# An antibody Fv against a phage terminase small subunit

The target was the terminase small subunit from an unclassified Caudoviricetes phage, possibly just one domain of it.

Target sequence: MSDLQRIERGHKRAMGWMKNNPGRPMPAHIKRSLNEFHALEELRLQQQDKRALEDWERDPRPVEEKGVPPVPSGRQVVLPPHLAHGMIRALAELNARQEAANG

Starting heavy and light chains, each numbered sequentially: VH: EVQLVESGGGLVQPGGSLRLSCAASEFTLSNYVMSWVRQAPGKGLEWVSVIIKDRYTAYADSVKGRFTISRDSSKNTLYLQMNSLRAEDTAVYYCAREELNGGFAYWGQGTLVTVSS VL: DIQMTQPPSPLFASVGDRVTITCRASQSIISFLAWYQQKPGKAPKLLIYKAFNLQSGVPSRFSGSGSETEFTLTISSLQPDDFATYYCQQYYRPPLTFGQGTKVEIK

Here is the predicted structure of the unmutated complex.
């Protein structure tokens, strides 16, 4: 099971737990699963924001026609060292999945 | 202790202008995402504007083209320039600092802007 | 733009009740959601950031849950100090938007 699949499965279990336990405080293991998924999503957002700005900058049209630059989320992900390796692999797999869908 | 103090509110006629200031102490304002949030009397909170990294700004649709957010790093102060004021702009205006992990943990006490004939 | 919807106010409750306030986003905001408490004449007070993290100094009877589009704030045992208006707010992308507020009133 890949790092991406593990993270996605953890998120799905956390969503199911919340649906089945309304109004209850989240256990630590549910919080950990959500934090891991959210860290991956934050990295993906940083990548999307960078790409969107680069695309806007490469557009040769005058600013009056192409509009204002895209506004970034303004957040940066700081990964604990023990999670960074798995997150990098998961992001790479997610990017490859997206490339295959476009191809 | 982190503090935010708004000033510059008052009574102004429709079509008038006003500049709000938010003085920050105990932190460097330009290192943080800063917002203006307003609240009309008896109503809910309405986000007005944000400034991110001194170059990215965004505005609520209700104020676009009329309001300008800015900051002066040398004075550690956030500003909201409000032009073409309307009665619906009447509100208490708060400045707020977004924390690194999100959410506005520090708010000023607000400054009242009243737009009335 | 991301719309934040809270149920109609007011919500009536008694001291000791378990109170749950809901908030729905019009699109996924992952967990970039904050909860605030506001009392008349006061600035809002941050209770919860990133959907389920308790802000320092906030009593442990407050908790947050949710991800994506559905979020809840729970007060496990309502205290007299907890009668106030509660707002959710997304900070995923500008424009940053608040829910309309849910006022918790004495039954």
């Amino acid at each position: 099971m890949s790092d991406l699949q593990r993270i996605e499965r953890g998120h799905k279990r956390a969503m199911g737990w919340m649906k089945n336990n309304p109004g209850r405080p989240m256990p630590a293991h549910i919080k950990r699963s959500l934090n891991e998924f959210h860290a991956l999503e934050e990295l993906r957002l940083q990548q999307q924001d960078k790409r969107a700005l680069e695309d806007w900058e490469r557009d040769p049209r005058p600013v009056e026609e192409k509009g204002v630059p895209p506004v970034p989320s303004g957040r940066q992900v700081v990964l604990p060292p023990h999670l960074a390796h798995g997150m990098i692999r998961a992001l790479a797999e997610l990017n490859a999945r997206q490339e295959a869908a476009n191809g | 202790e982190v503090q935010l103090v708004e000033s510059g509110g008052g009574l102004v006629q429709p079509g008038g202008s006003l500049r709000l200031s938010c003085a920050a102490s105990e932190f460097t304002l330009s290192n943080y995402v800063m917002s203006w949030v307003r609240q009309a009397p008896g109503k809910g909170l309405e986000w007005v504007s944000v400034i991110i990294k001194d170059r990215y700004t965004a505005y609520a649709d209700s104020v676009k083209g009329r309001f300008t957010i800015s900051r002066d790093s040398s004075k550690n102060t956030l500003y909201l320039q409000m032009n073409s004021l309307r009665a619906e702009d009447t509100a208490v205006y708060y400045c707020a600092r977004e924390e690194l992990n999100g959410g506005f943990a520090y708010w000023g006490q607000g400054t009242l802007v009243t737009v009335s004939s | 733009d991301i719309q934040m919807t809270q149920p109609p106010s007011p919500l009536f409750a008694s001291v000791g009740d378990r109170v749950t306030i809901t908030c729905r986003a019009s699109q996924s905001i992952i967990s970039f959601l904050a909860w605030y408490q506001q009392k008349p004449g006061k600035a809002p007070k941050l209770l919860i950031y990133k959907a389920f993290n308790l802000q320092s100094g906030v009593p442990s009877r407050f908790s947050g849950s949710g991800s994506e589009t559905e979020f809840t704030l729970t007060i496990s045992s309502l205290q007299p100090d907890d009668f106030a208006t509660y707002y959710c707010q997304q900070y995923y992308r500008p424009p940053l938007t608040f829910g309309q507020g849910t006022k918790v009133e004495i039954k």

Every structure and effect described here was predicted, and none was measured.

## The light chain and the target helix

We began with light S31→D, which enhanced predicted binding. Like the serine, this CDR-L1 aspartate hydrogen-bonded to target H38 and packed against it. A carboxylate may be the better partner for that histidine, even with the like charge of target E42 nearby. Contacts also shifted elsewhere, with light F32 reaching target G74 and light Y91 losing its backbone hydrogen bond to target R75. The mutant became the running best.

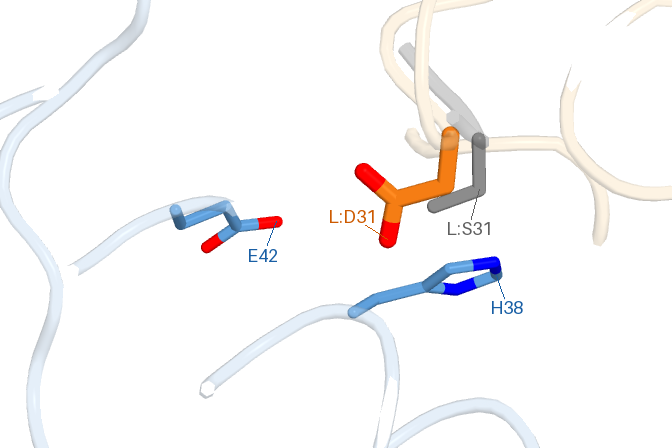
Light S31→D beside target H38 and E42, with the old side chain in gray, the new one in orange and target residues in blue. The close-ups each come from a single predicted structure, whose polar contacts are dashed; the text counts only contacts that most of the models share.

In round two, the binder with light F52→D was a far weaker predicted hit than the running best. This CDR-L2 phenylalanine had rested on target M26, K31, L34 and N35, and without it no reliable complex emerged. The patch probably needs a broad nonpolar surface, which a small, charged side chain cannot supply.

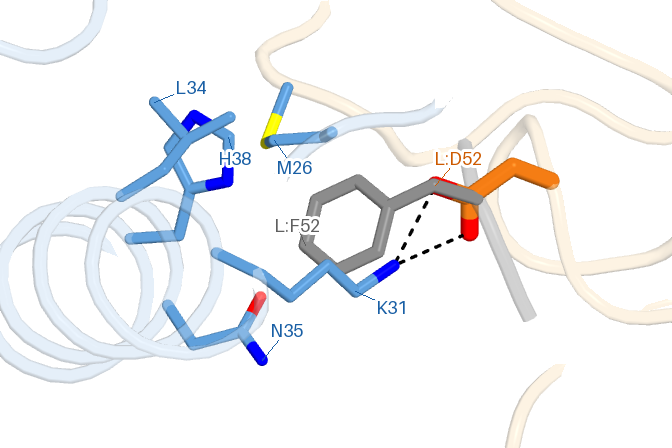
Light F52→D with target M26, K31, L34, N35 and H38.

With light I30→S, D31→K and F32→E together, the modelled hold on the target loosened sharply. The original trio had covered target H38, E41, E42, G74 and R75, whereas the mutant could not be placed with confidence. Lost nonpolar packing and rearranged charges were both plausible causes, and this round could not separate them.

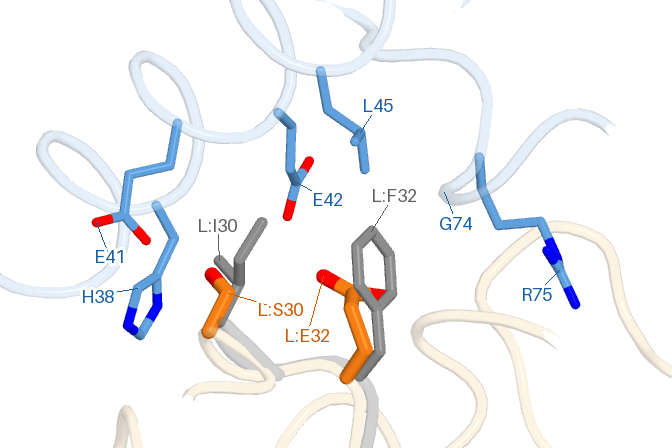
Light F32→E and I30→S, laid onto the earlier pose, with target H38, E41, E42, L45, G74 and R75.

## The target loop and its surroundings

Round four's mutation, heavy Y56→A, was likely neutral for binding relative to the running best. The CDR-H2 tyrosine had packed on target V71 and P72, while alanine only grazed V71. Meanwhile, light R18 gained a hydrogen bond to the target G23 backbone, and light R93 a salt bridge to target D49. Either the ring contributed little at this stage or those gains offset it. We kept the tyrosine.

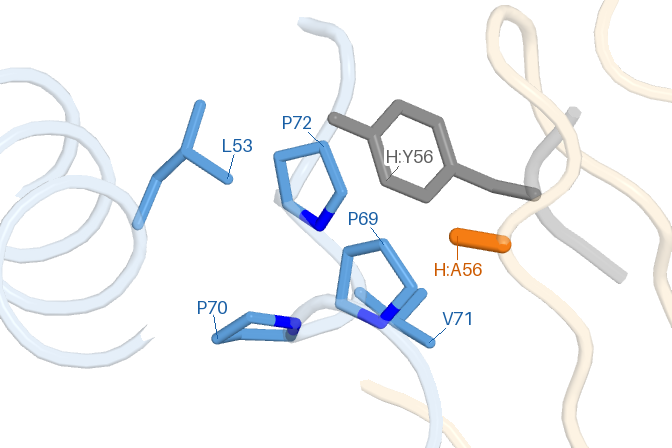
Heavy Y56→A with target L53, P69, P70, V71 and P72.

Next came light F52→W, Y92→L and L96→Y, and predicted binding was enhanced. Tryptophan kept the packing on target M26, K31 and L34 and exchanged N35 for H38. In CDR-L3, leucine packed on target S73 where tyrosine had met L45, and the backbone hydrogen bond to target G74 survived. Light Y96 brushed target V71, where leucine had made no steady contact. A larger ring at light 52 plausibly suited its patch, but no mutation was tested alone. All three entered the running best.

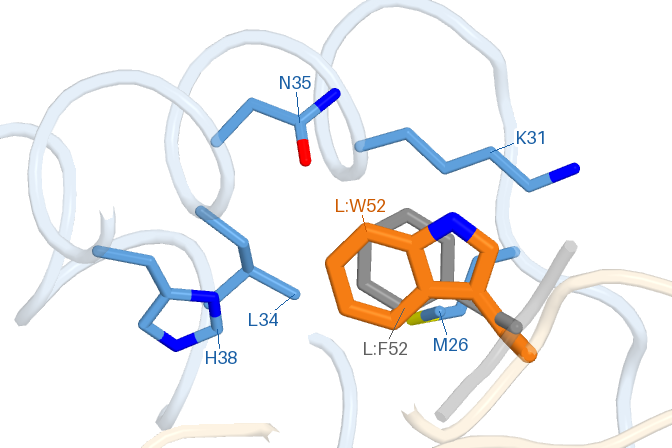
Light F52→W with target M26, K31, L34, N35 and H38.

In round six, the binder with heavy L100→Q was predicted to be comparable to the running best. This CDR-H3 leucine had only skimmed target R75, and glutamine made no lasting contact, so there was apparently little to lose. Leucine stayed.

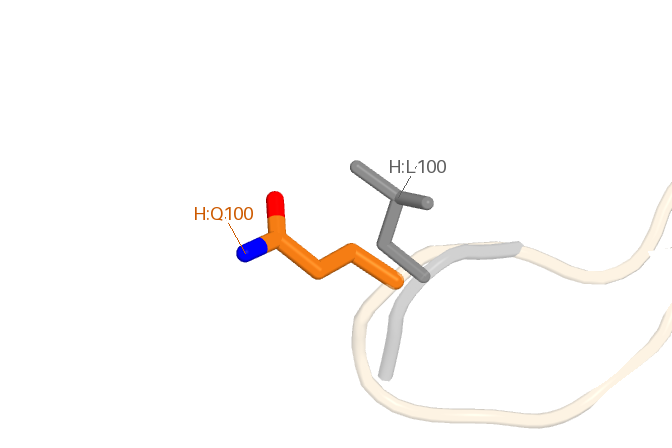
Heavy L100→Q, with no target residue close enough to be drawn.

With heavy R55→N, light D31→N and light L92→N, the computed hold loosened. Heavy R55 had packed on target L53 and formed a salt bridge with target E57, and asparagine did neither. Light N31 still hydrogen-bonded to target H38, while light N92 lost the backbone bond to target G74 and touched its neighbours only faintly. Removing the like charge beside target E42 was evidently not enough to make up for the other changes.

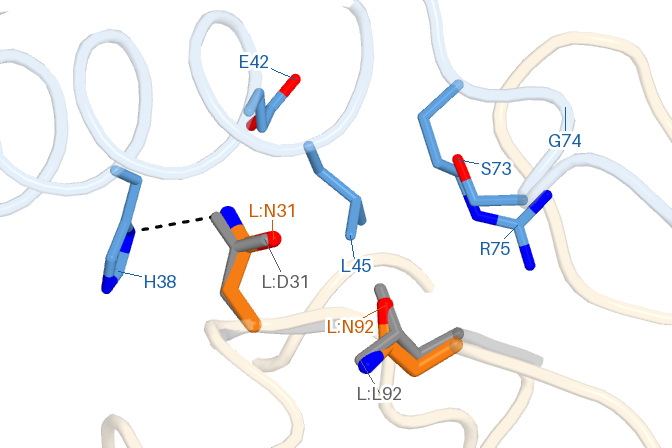
Light D31→N and L92→N with target H38, E42, L45, S73, G74 and R75.

Round eight combined heavy Y56→W, heavy A58→K and light I30→Q, a set likely to be strongly detrimental to binding. Heavy Y56 had by now lain along target P69 through P72. Tryptophan packed only on V71 and P72, though it hydrogen-bonded to the P69 backbone. Heavy 58 remained marginal. Light Q30 traded packing on target E41 and L45 for a hydrogen bond to E42, and heavy R55 lost its partners. The new hydrogen bonds apparently did not repay those losses.

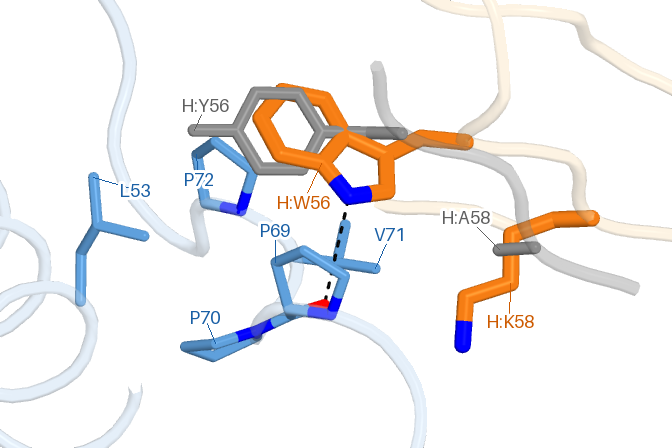
Heavy Y56→W and A58→K with target L53, P69, P70, V71 and P72.

## Around target E42 and R75

Round nine tested light F32→E alone, and predicted binding was greatly diminished. The phenylalanine had packed against target E42, G74 and R75, spanning helix and loop, and the mutant gave no dependable pose. You might expect glutamate to pair with R75, but it probably faced repulsion from E42 while giving up the ring's flat surface. This mutation might by itself have accounted for round three.

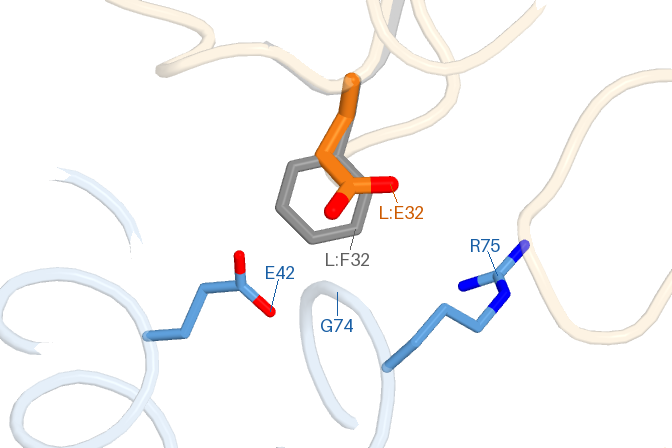
Light F32→E, laid onto the earlier pose, with target E42, G74 and R75.

The binder with heavy E98→K, light S28→G and light I30→V was a far weaker predicted hit. Heavy E98 had formed a salt bridge with target R75, light S28 had grazed target E41, and light I30 had packed on target H38, E41 and L45. No convincing complex remained. Putting a positive charge opposite R75 was the obvious suspect, although it was never isolated.

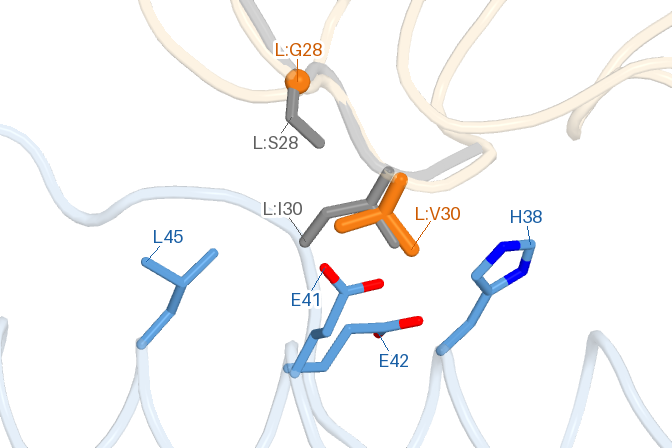
Light I30→V and S28→G, laid onto the earlier pose, with target H38, E41, E42 and L45.

With light F32→Y in round eleven, the modelled hold was essentially unchanged. Tyrosine preserved the ring's packing and added hydrogen bonds to target E42 and the R75 backbone. Elsewhere, light I30 lost target L45, and light S67 lost its bond to target H11. The ring seemed to matter more than the hydroxyl, and we stayed with phenylalanine.

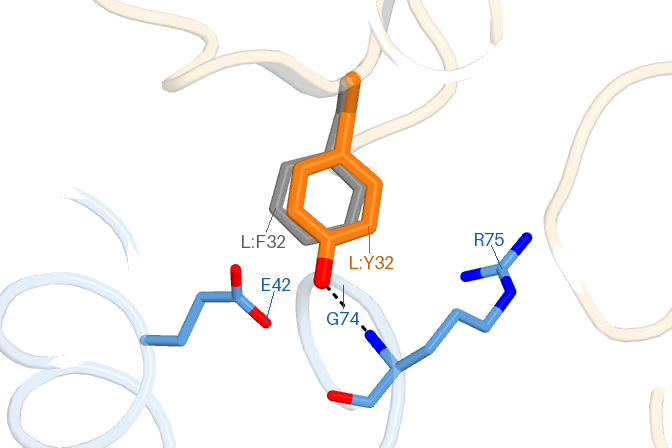
Light F32→Y with target E42, G74 and R75.

Heavy V33→I, heavy T57→V and light I30→L together were likely neutral for binding. Heavy I33 reached target R75, where valine had made no steady contact, and heavy 57 still only brushed target V68 and V71. Light L30 held target H38 and E41 but gave up L45. The small gains and losses may have cancelled, and the running best stood.

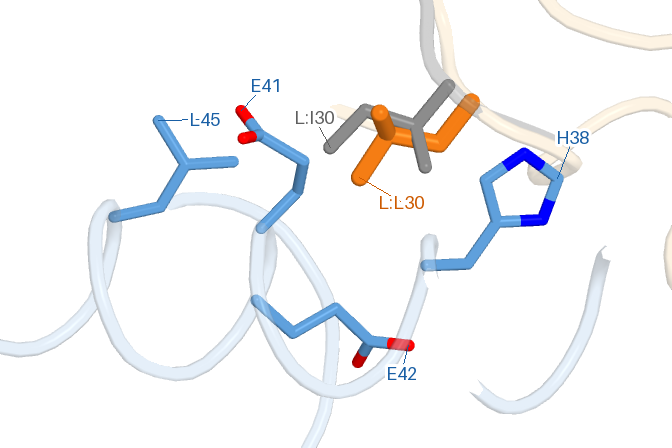
Light I30→L with target H38, E41, E42 and L45.

Round thirteen's mutant carried heavy L100→I, light I30→L and light F32→Y, and predicted binding was preserved. Heavy I100 lost the faint contact with target R75, light L30 again missed target L45, and light Y32 repeated its hydrogen bonds. These CDR-L1 positions appeared to tolerate close relatives, but none of the mutations was carried forward.

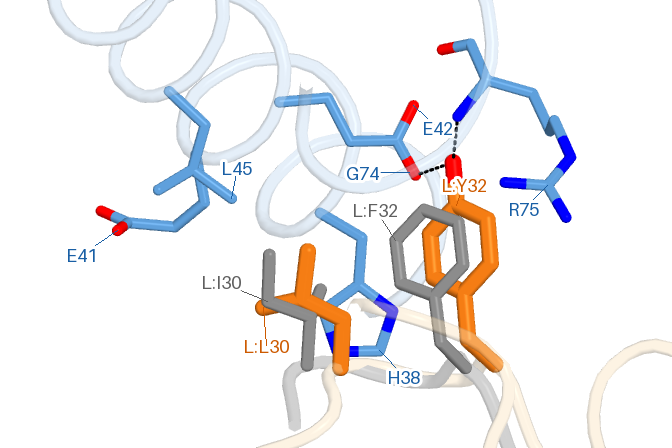
Light F32→Y and I30→L with target H38, E41, E42, L45, G74 and R75.

## Light CDR-L3, CDR-L1 and the heavy loops

The binder with light P94→L was a weaker predicted hit than the running best. Both residues packed on target V71, so the local contact did not explain the drop. However, heavy R55 lost target L53 and E57, and heavy Y56 lost target P69. Proline's rigidity may have helped to set the position of the neighbouring heavy loop.

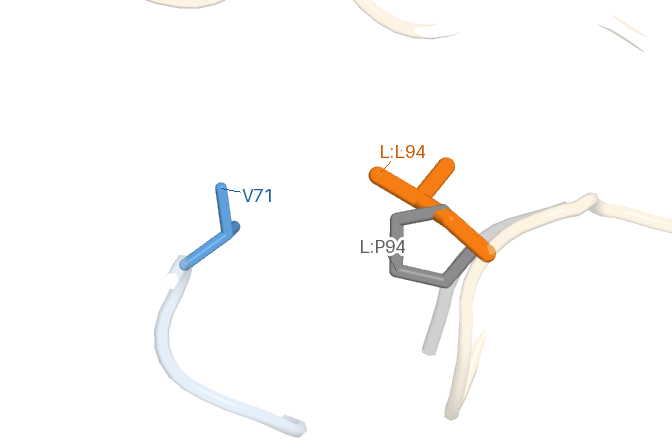
Light P94→L with target V71.

With heavy L100→Y, light I30→S and light D31→Q, the computed hold loosened greatly. Heavy Y100 packed on target Q76, and light Q31 hydrogen-bonded to both target H38 and E42. But serine scarcely reached the surface that light I30 had covered, and the light framework lost contacts with target H11, G23 and M26. Again, an added hydrogen bond did not seem to compensate for thinner packing.

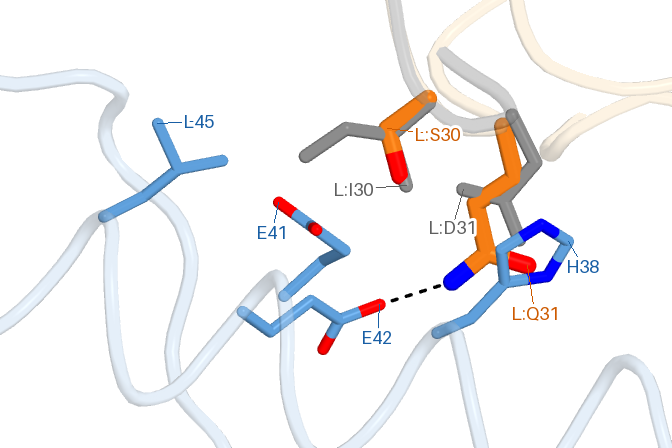
Light D31→Q and I30→S with target H38, E41, E42 and L45.

In round sixteen, heavy Y56→E, light F32→L and light R93→A were together likely to be strongly detrimental to binding. They removed the rings lying on target P69 through P72 and on target E42, G74 and R75, along with an arginine that touched the target only lightly. The complex could not be modelled with confidence. Losing the rings was a plausible cause, though their separate shares were unknown.

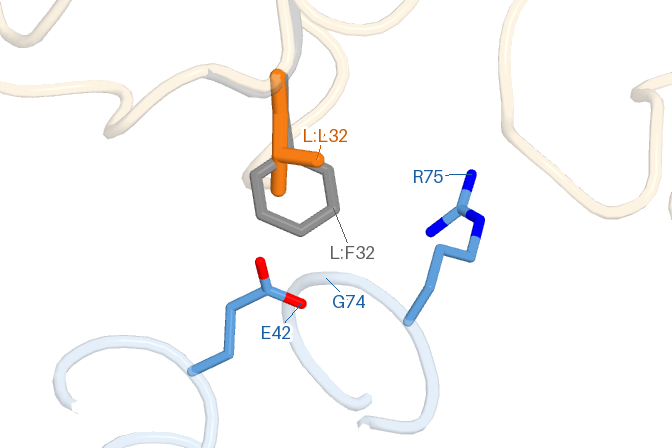
Light F32→L, laid onto the earlier pose, with target E42, G74 and R75.

Round seventeen brought heavy R55→P, light I30→T and light D31→V, and predicted binding was greatly diminished. Heavy P55 lost the salt bridge to target E57 and merely brushed target P69. Of its former partners, light 30 kept only target E41. Light V31 packed on target H38 but could not hydrogen-bond to it. Any of these losses could have contributed.

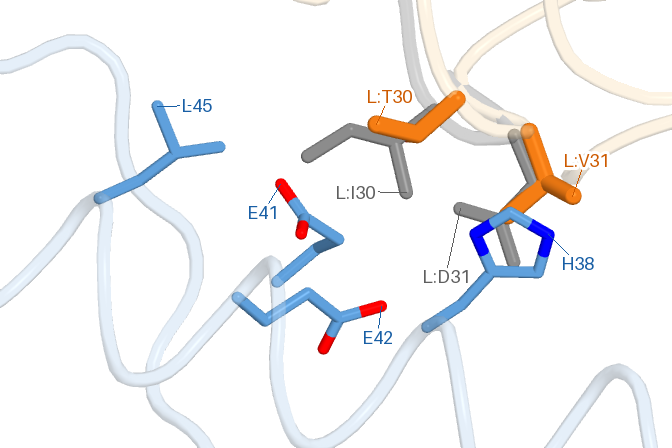
Light I30→T and D31→V with target H38, E41, E42 and L45.

## What this target wants

The overall best came from round five and carried light S31→D, F52→W, Y92→L and L96→Y. It was predicted to bind far better than the starting design, with a confidently modelled interface.

Final sequences: VH: EVQLVESGGGLVQPGGSLRLSCAASEFTLSNYVMSWVRQAPGKGLEWVSVIIKDRYTAYADSVKGRFTISRDSSKNTLYLQMNSLRAEDTAVYYCAREELNGGFAYWGQGTLVTVSS VL: DIQMTQPPSPLFASVGDRVTITCRASQSIIDFLAWYQQKPGKAPKLLIYKAWNLQSGVPSRFSGSGSETEFTLTISSLQPDDFATYYCQQYLRPPYTFGQGTKVEIK

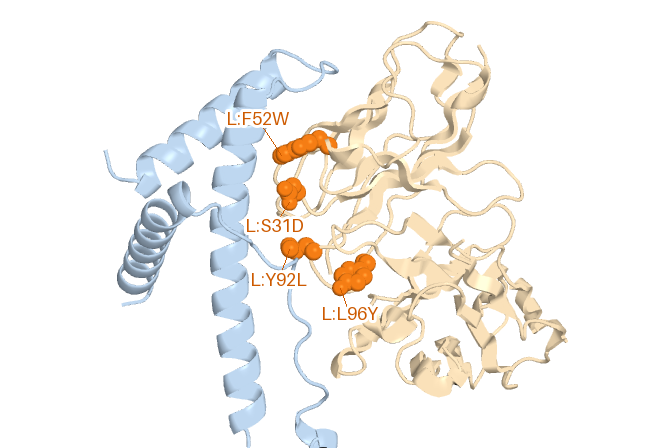
The whole final complex, with the target in pale blue, the binder in pale orange and side chains that differ from the start as orange spheres.

The predictions favored an interface carried largely by the light chain. The clearest preferences were for an aromatic ring at light 52 against target M26, K31 and L34, phenylalanine or tyrosine at light 32 between target E42 and R75, aspartate at light 31 facing target H38, and proline at light 94.

Combined mutations gave less direct support for isoleucine or leucine at light 30, leucine at light 92, glutamate at heavy 98 opposite target R75, and arginine at heavy 55 opposite target E57. Heavy 100 tolerated substitution, as did heavy 56 when alanine was tried early on. The salt bridge from light K50 to target E42 and the light framework contacts were never probed directly.

The predictions argued against replacing the rings at light 32 or 52 with acids, reversing the charge facing target R75, and giving up nonpolar packing at light 30 for a smaller or more polar side chain.